# A nanobody at the edge of a β-sheet

The edge of a β-sheet poses a mixed chemical problem. Its backbone offers hydrogen bonds, but water already satisfies them, so a binder has to replace that water with well-aligned partners while also fitting the side chains nearby. At the site considered here, on a bacterial cobalamin B12-binding domain-containing protein, those side chains included both greasy groups and charged glutamates.

The target sequence was: MKKNIRILLAKPGLDGHLRGINVLAKALMDAGMEVVYLGVDLTPNEIAQAAVEEGADIIGLSIHAGGAVTLFSKVKSALSEQGGDNIPILVGGIITPKEKPKLREMGVVEIFGPGSRLQSIIRCINETVQHAGL

The starting nanobody was: QVQLVESGGGLVQAGGSLRLSCAASRSTQIMATMGWYRQAPGKQRELVADITKDGITNYADSVKGRFTIARDNAKNTAYLQMNSLKPEDTAVYYCNAFLEGRYIVFLWGQGTQVTVSS

Computed backbone of the complex, before any changes:
Amino acid sequence: MKKNIRILLAKPGLDGHLRGINVLAKALMDAGMEVVYLGVDLTPNEIAQAAVEEGADIIGLSIHAGGAVTLFSKVKSALSEQGGDNIPILVGGIITPKEKPKLREMGVVEIFGPGSRLQSIIRCINETVQHAGL
Amino acid sequence: QVQLVESGGGLVQAGGSLRLSCAASRSTQIMATMGWYRQAPGKQRELVADITKDGITNYADSVKGRFTIARDNAKNTAYLQMNSLKPEDTAVYYCNAFLEGRYIVFLWGQGTQVTVSS
């Protein structure tokens, strides 16, 4: 009766085709996870709406152009307004040293830089969802 | 949220046949690709067959000529006809599909056990 983990990935600029799936999405699928993959830049409200509508267990935000604290805050606020406030959020990409403590204070589950290993990300997702599901 | 619901597994003697079904529930959109993977104990999931909404099929070498995949787009359902079953076909069979739209959703079924006895 165990359901598959469903992760929403918000990665601006993807073309939305299967052939455009990045290495992370494929690794998550190979590990047996379901993936909601956002193919265009979505607003924080649209990210939260997709996560709630699709039943995401966890959200991964890929942030490349700065503003991580603002984006995280807006997504978290939108989740709260839409009934998804318990959905854990991972952040990856280019996160500055000043941003990291602020994100942790705001409740980010984990932060992954550009050189992070795929297996570490998968392990974090499994552990996070296991704790939240109990 | 979209879910894949599988059926049709079971116990069958070698040389026998089974037909698996996989329906995409709670979706108003037709899946772009549907198919099956299988996983035997202690092994990785491996692709068995898939089919695009335009009817283009792909099969693993180990099942060519024995298995046939088809789909009914009106019902958002895929079917795997498995003939000439062998004990090495024993595995949990997982439906896999993806939906293209505002965003891509990759889905797995719950799995259905297929056991082929000698």

Nothing here was measured: the structures were computed, and every statement about binding was inferred from them. Residues are numbered sequentially along each chain, without an antibody numbering scheme. In each round, a script made one or more changes to the parent sequence, meaning the best design up to that point.

In the starting model, the nanobody's third hypervariable loop, CDR3, lay along a target strand. Binder I104 and F106 formed backbone hydrogen bonds with target Y37 and V35, respectively, and binder V105 rested on target V36. Binder Y103 sat between that strand and a helix, while binder R102 made a salt bridge with target E53. The nanobody's framework also reached the target, through Q1, V2 and W108.

## The acidic helix and the neighbouring strand

The first round introduced L99R, early in CDR3, and was predicted to boost binding greatly. The leucine had made no consistent contact with the target. The arginine formed a salt bridge with target E54, at the end of the helix. Its length and positive charge probably let an idle position reach a carboxylate that leucine could not use. L99R was carried forward into the parent sequence.

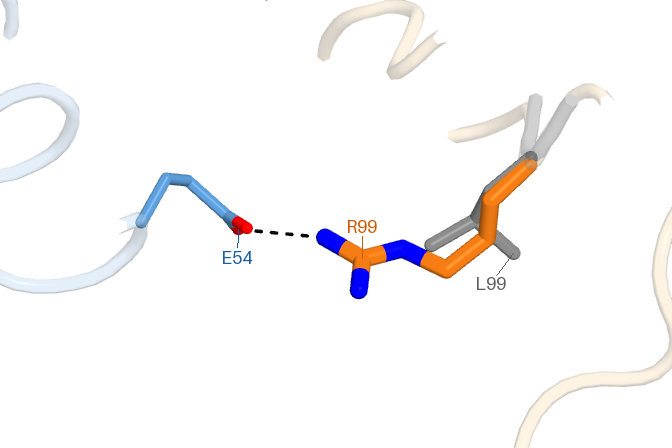
L99R is shown beside target E54, with the old side chain in gray, the new one in orange and the target in blue. Dashes in these pictures mark polar contacts in a single prediction; the text follows the consensus of the predictions, so the two can differ.

Next came I104K, in the middle of the loop, which left predicted binding about the same. Like isoleucine, lysine lay against target Y37 and paired with its backbone. Main-chain hydrogen bonds need no particular side chain, and lysine's methylene groups could plausibly stand in for isoleucine against the ring. The parent sequence kept I104.

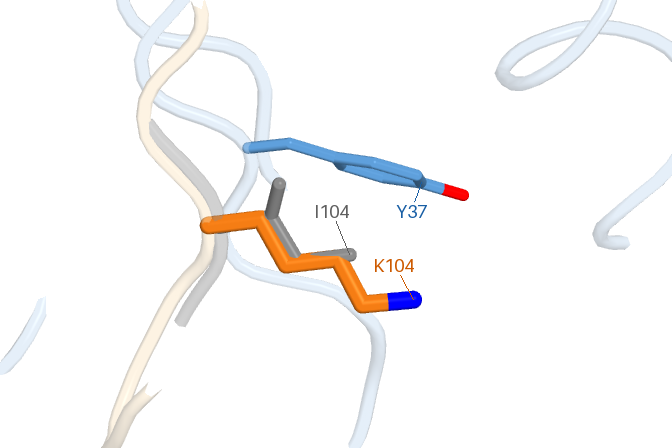
I104K is shown with target Y37.

The third round combined R99N, Y103R, F106N and L107D, all in CDR3, and was predicted to diminish binding sharply. The nanobody settled in a different orientation. Binder N99 lost the salt bridge and only grazed target N22. Binder Y103 had packed against target V36, L38, A50 and E54 and hydrogen-bonded to E54, whereas arginine retained only L38. Binder N106 hydrogen-bonded to the backbone of target V35 but left M29, and binder D107 found no lasting partner. Both charge pairing and nonpolar packing had been given up, so no single change could take the blame.

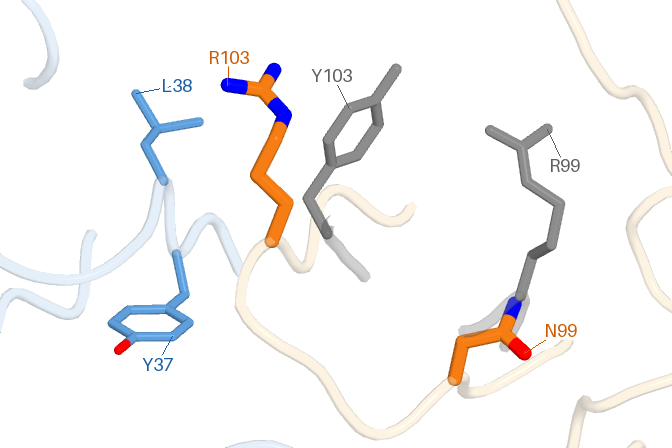
Y103R and R99N are shown near target Y37 and L38, with the old binder laid onto the new pose.

With F98K, Y103F, I104R and F106L together, predicted binding diminished greatly. Binder F98, near the start of CDR3, had brushed target M29, and lysine lost that touch. Binder R104 and L106 preserved the backbone pairing, with the leucine resting on target M29 and V35. Binder F103, however, held only target L38 and A50 and had no hydroxyl to offer E54. Framework W108 also lost its packing against target M33 and E34. Strand pairing alone was apparently not enough to sustain the interface.

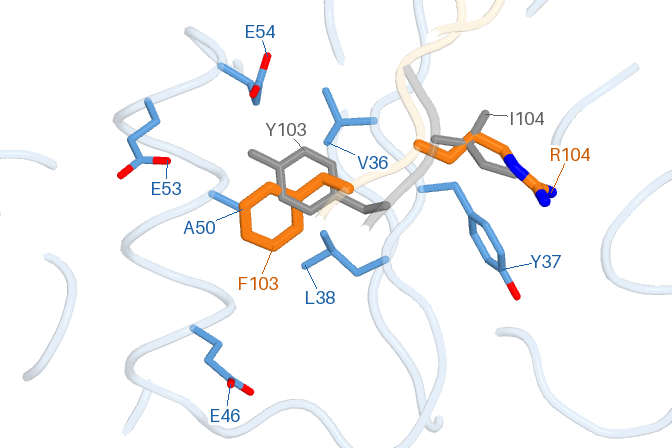
Y103F and I104R are shown among target residues including V36, Y37, L38, A50 and E54.

The single change I104E made little difference to predicted binding. Glutamate kept both the backbone hydrogen bond and the packing with target Y37. This binder position had now accepted either charge, which suggested that the tip of the side chain could remain in water while its stem touched the ring. The parent sequence stayed as it was.

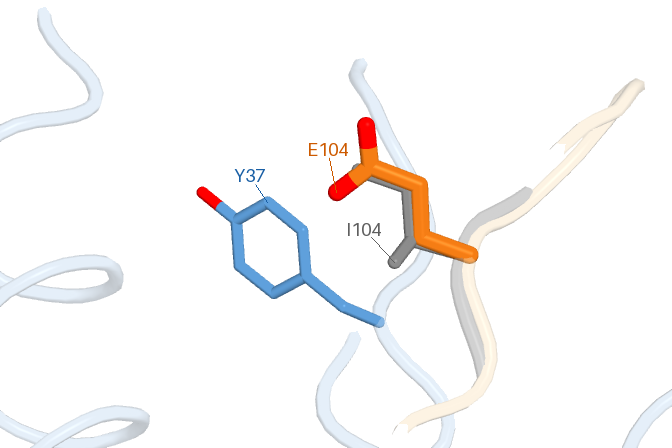
I104E is shown with target Y37.

## Between the strand and the helix

Y103V, in the middle of CDR3, was predicted to diminish binding severely. Valine still touched target L38, A50 and E54, but it no longer reached V36 and could not hydrogen-bond to E54. Farther away, a backbone hydrogen bond from binder G109 to target N4 disappeared. A short, branched hydrocarbon seemed a poor match for a site with a nonpolar surface next to a carboxylate.

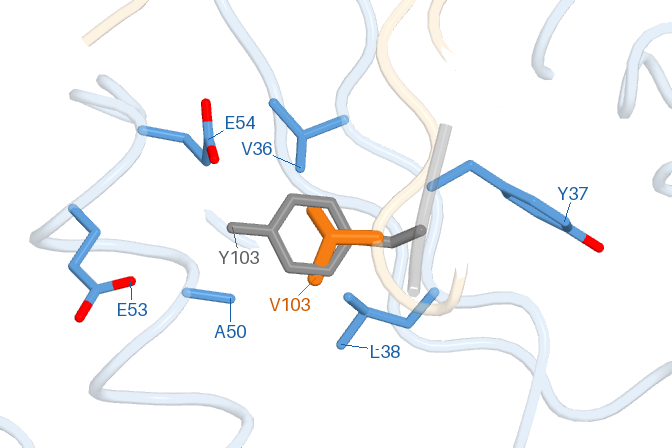
Y103V is shown with target V36, L38, A50 and E54.

The following round brought R99K, V105I, F106W and L107F, and predicted binding was greatly diminished. In the parent sequence, binder R99 had paired with target E54, binder V105 and F106 had rested on target V36 and M29, and binder L107 had skimmed target R6 and E34. The variant could not be placed reliably on the target, so its contacts offered no explanation. Each change preserved charge or hydrophobic character, but the added bulk along the paired strand may have been hard to accommodate.

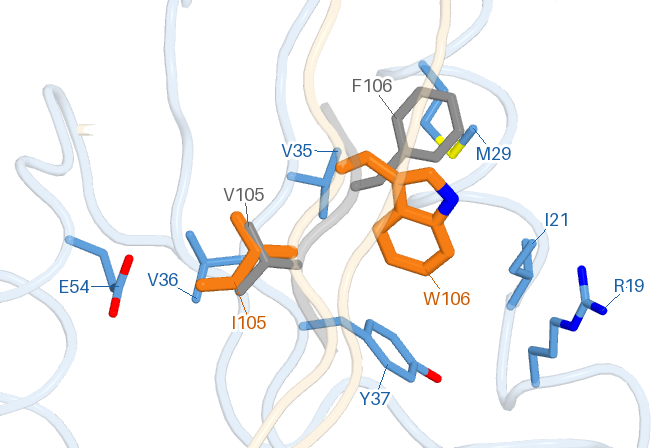
F106W and V105I are shown with target residues including M29, V35, V36 and Y37.

For Y103G, the prediction was greatly diminished binding. No trustworthy bound arrangement emerged. Glycine removed the ring that had covered target V36, L38 and A50, along with the hydroxyl available to E54. It may also have made the loop more flexible, raising the cost of holding it in a binding conformation.

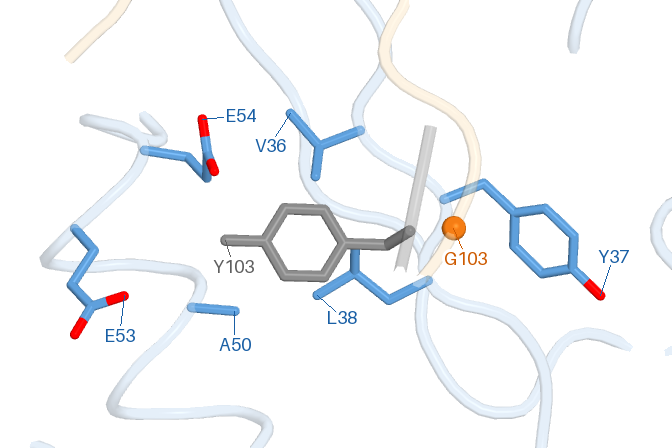
Y103G is shown with target V36, L38, A50 and E54.

Y103M put a flexible chain at the same position and was predicted to diminish binding by a wide margin. Methionine reached target V36, L38 and E54, but lost A50 and the hydrogen bond to E54. Length and hydrophobicity apparently could not replace a rigid ring with a polar tip.

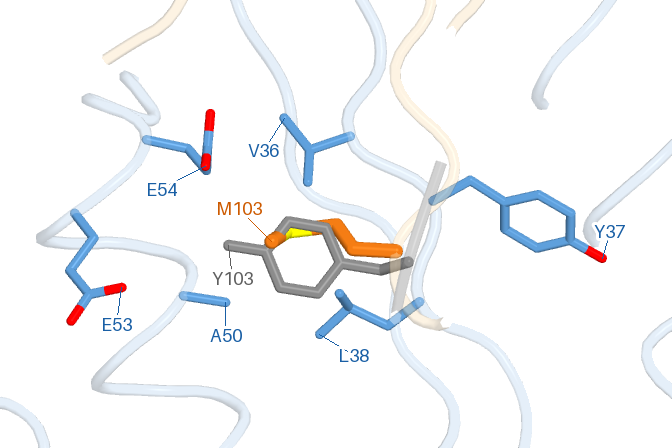
Y103M is shown amid target V36, L38, A50 and E54.

Then F98Q, Y103W, V105P and F106I were made together, and modelled binding diminished steeply. The complex was too uncertain to say what became of the old contacts with target M29, the strand and the helix. On general grounds, proline lacks a backbone NH and tends to disrupt strands, while tryptophan is larger than tyrosine and carries its hydrogen-bond donor elsewhere. Either could have mattered, but this round did not separate them from the other changes.

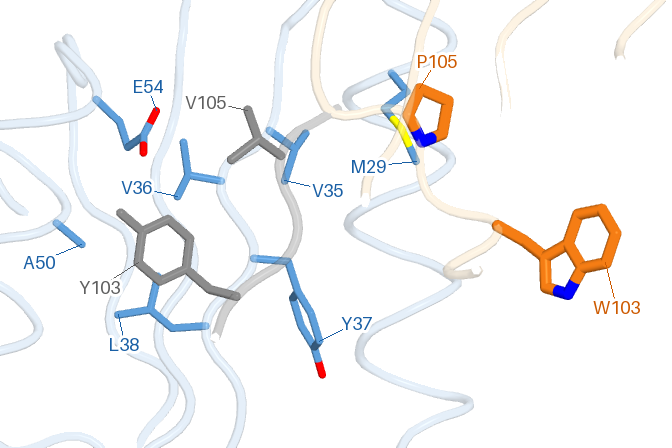
Y103W and V105P are shown near target V35, V36, L38, A50 and E54, with the variant laid onto the earlier design's pose.

Y103F on its own, which removed just the hydroxyl, was predicted to diminish binding greatly. Phenylalanine packed against the same target residues as tyrosine, namely V36, L38, A50 and E54, but the hydrogen bond to E54 was gone. This was an unusually clean comparison, because the ring and its neighbours stayed the same. It suggested that much of tyrosine's value lay in presenting a donor to that carboxylate, perhaps compensating for the water that the ring displaced.

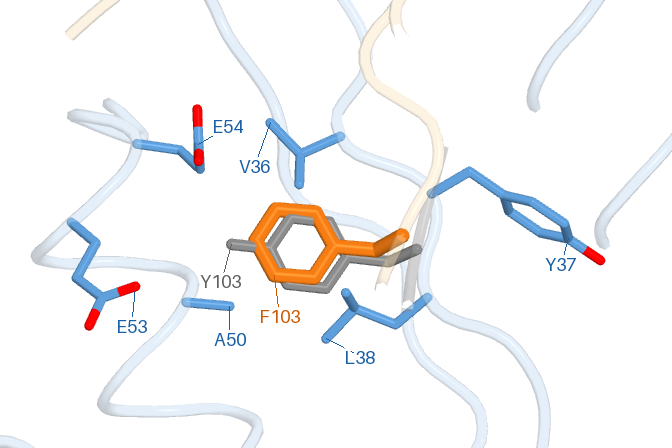
Y103F is shown with target V36, L38, A50 and E54.

## The base of the loop, beside target R6 and E34

At the end of CDR3, L107Y was predicted to diminish binding. Leucine had made only glancing contact with target R6 and E34, whereas tyrosine packed against R6. An aromatic ring against arginine is often a favourable pairing, so the contacts did not explain this result. The parent sequence kept its leucine.

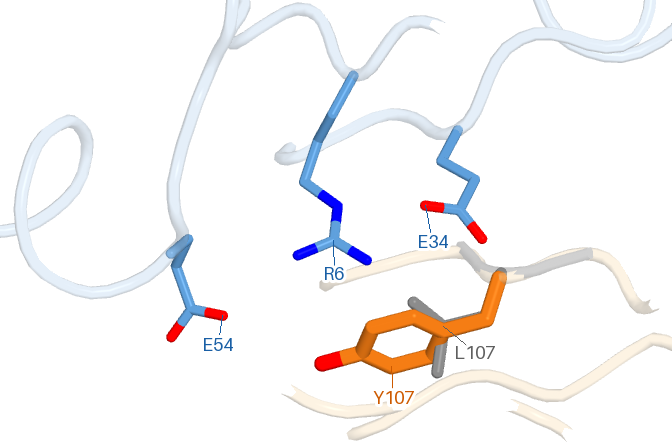
L107Y is shown with target R6, E34 and E54.

The next round tried L107N, and predicted binding diminished. Asparagine grazed target R6 and E34 much as leucine had. The differences lay in the framework, where binder V2 lost its backbone hydrogen bond to target R6, and binder W108 lost hydrogen bonds to target N4 and the backbone of M29. The small polar residue may have altered how the base of the loop sat, although those losses were not necessarily the cause of the outcome.

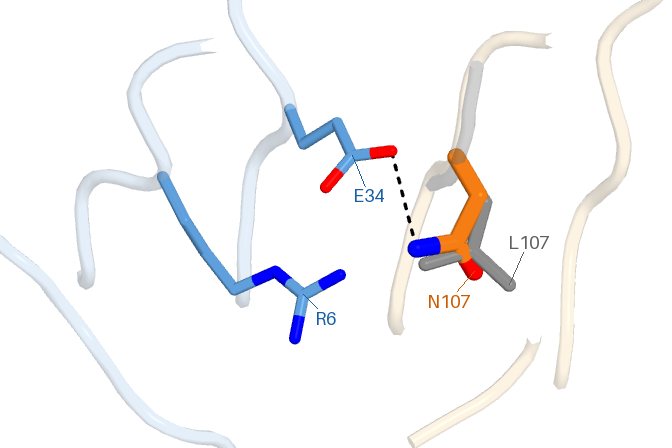
L107N is shown with target R6 and E34.

## Across the strand, from target M29 to E54

Combining F98N, R99K, Y103F and L107W was predicted to diminish binding heavily. The model gave no dependable placement from which to read new contacts. The set included Y103F, which had already been costly alone when it removed the hydrogen bond to target E54. Whether lysine could replace binder R99 in its salt bridge therefore remained open.

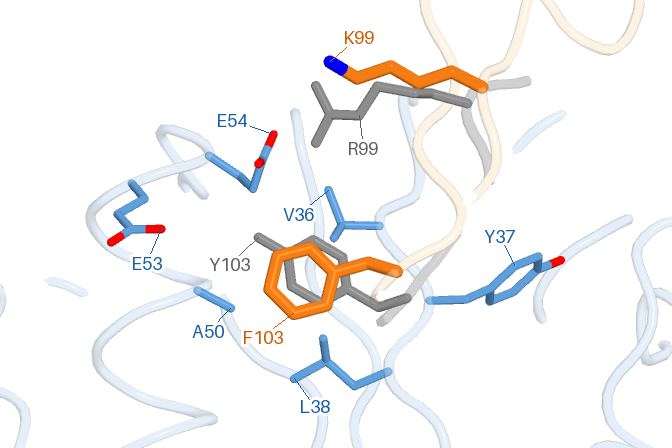
Y103F and R99K are shown with target V36, L38, A50, E53 and E54.

When Y103L was tried, predicted binding was greatly diminished. Leucine touched target V36, L38, A50 and E54, just as tyrosine had, but offered no hydrogen bond. This echoed the phenylalanine result and strengthened the inference that covering the nonpolar surface met only part of this site's needs.

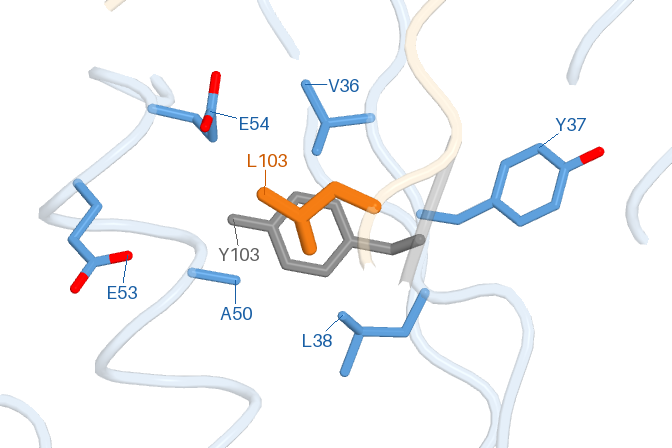
Y103L is shown among target V36, L38, A50 and E54.

A round with F98S, Y103M, F106Y and L107Y was predicted to diminish binding sharply. The nanobody's position was uncertain, leaving the fate of the old contacts with target M29, V35 and E54 unknown. Y103M and L107Y had each been unfavourable alone, so the result said little about serine at binder position 98 or tyrosine at 106.

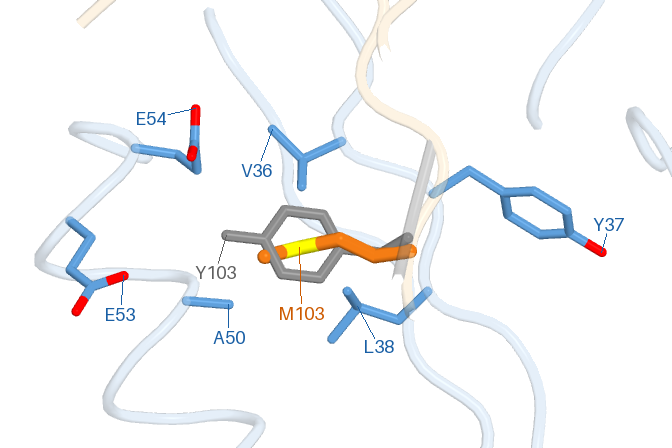
Y103M is shown with target V36, Y37, L38, A50 and E54.

A round with F98R, I104W, F106S and L107Y was predicted to boost binding. Binder I104 had packed only against target Y37, but tryptophan spread across M29, V35 and Y37 while keeping the backbone pairing. Binder S106 retained the contact with target M29 and the backbone pairing with V35, and added a hydrogen bond to the V35 backbone. Residues two apart on a strand point the same way, so shrinking position 106 may have made room for the large ring at 104.

Meanwhile, binder R98 gave up the light touch on target M29, binder Y107 lay against target R6, and binder V105 gained contact with target E54. The framework hydrogen bonds lost with L107N were lost here too, so they appeared dispensable in this setting. L107Y, unfavourable alone, was either outweighed or better suited to its new neighbours. No change could be credited individually, and all four passed into the parent sequence.

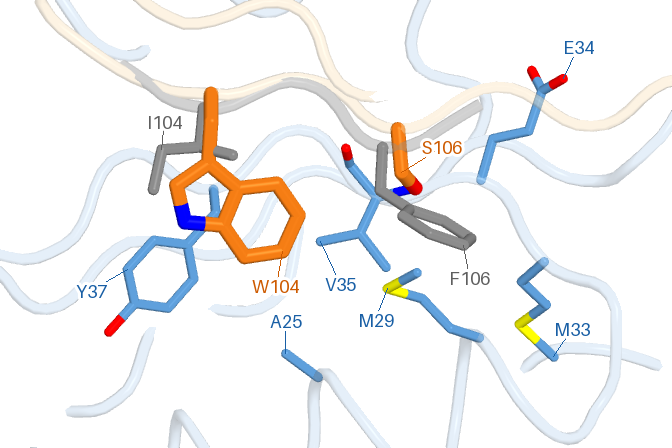
F106S and I104W are shown with target residues including A25, M29, V35 and Y37.

On this new parent sequence, Y103I was predicted to diminish binding greatly. Isoleucine kept only target L38, losing V36, A50 and both the packing and the hydrogen bond with E54. Binder W108 also came away from target G32. The preference for tyrosine seemed to have survived the remodelling of its neighbours, and the change was dropped.

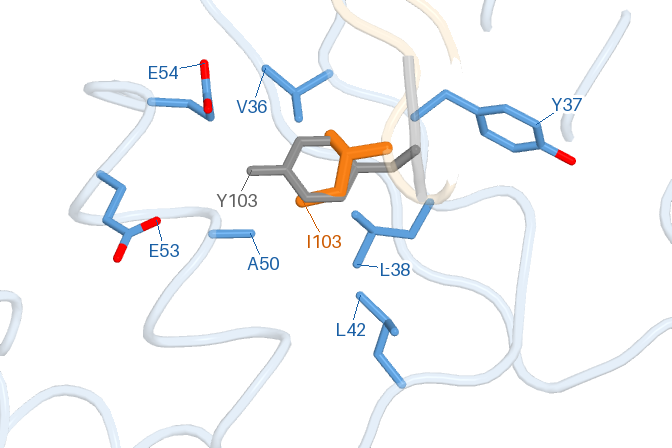
Y103I is shown with target V36, L38, L42, A50 and E54.

## The whole interface

The best design overall carried F98R, L99R, I104W, F106S and L107Y, which together were predicted to boost binding greatly over the starting nanobody.

Its sequence was: QVQLVESGGGLVQAGGSLRLSCAASRSTQIMATMGWYRQAPGKQRELVADITKDGITNYADSVKGRFTIARDNAKNTAYLQMNSLKPEDTAVYYCNARREGRYWVSYWGQGTQVTVSS

Its interface was modelled with confidence. CDR3 remained paired with the target strand, and binder R99 and R102 formed salt bridges with target E54 and E46, respectively. In the framework, Q1 hydrogen-bonded to target R6 and the backbone of E54. Framework W108 packed against target M29, G32 and E34 and made hydrogen bonds with M33 and E34.

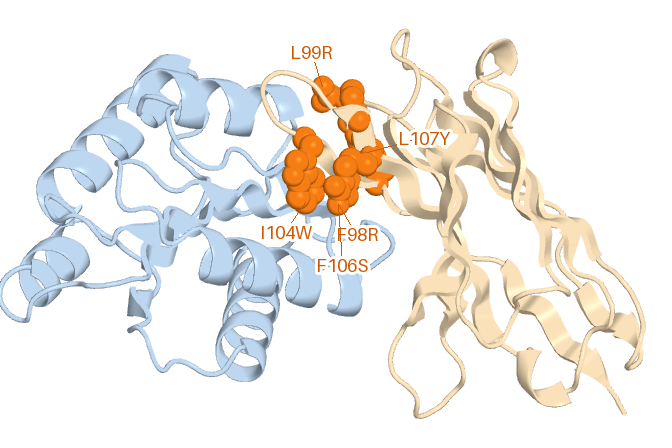
The whole final complex is shown with the target in pale blue, the binder in pale orange and the side chains that differ from the start as orange spheres.

What, then, did this target want from a binder? The predictions favoured a loop that paired its backbone with target V35 and Y37 while engaging target E54 through both arginine at binder position 99 and tyrosine at 103. The tyrosine was the clearest preference, apparently because it supplied nonpolar packing and a hydrogen-bond donor at once. Binder position 104 tolerated either charge, and the best design placed tryptophan there with a small serine at 106, a pairing seen only alongside R98 and Y107. Binder V105 and W108 supplied further packing, though neither was varied alone.

The predictions argued against replacing binder Y103, even with phenylalanine, and against putting tyrosine or asparagine at 107 as a lone change. Above all, they favoured covering the target's greasy strand while giving the neighbouring glutamate both a positive charge and a hydroxyl as partners.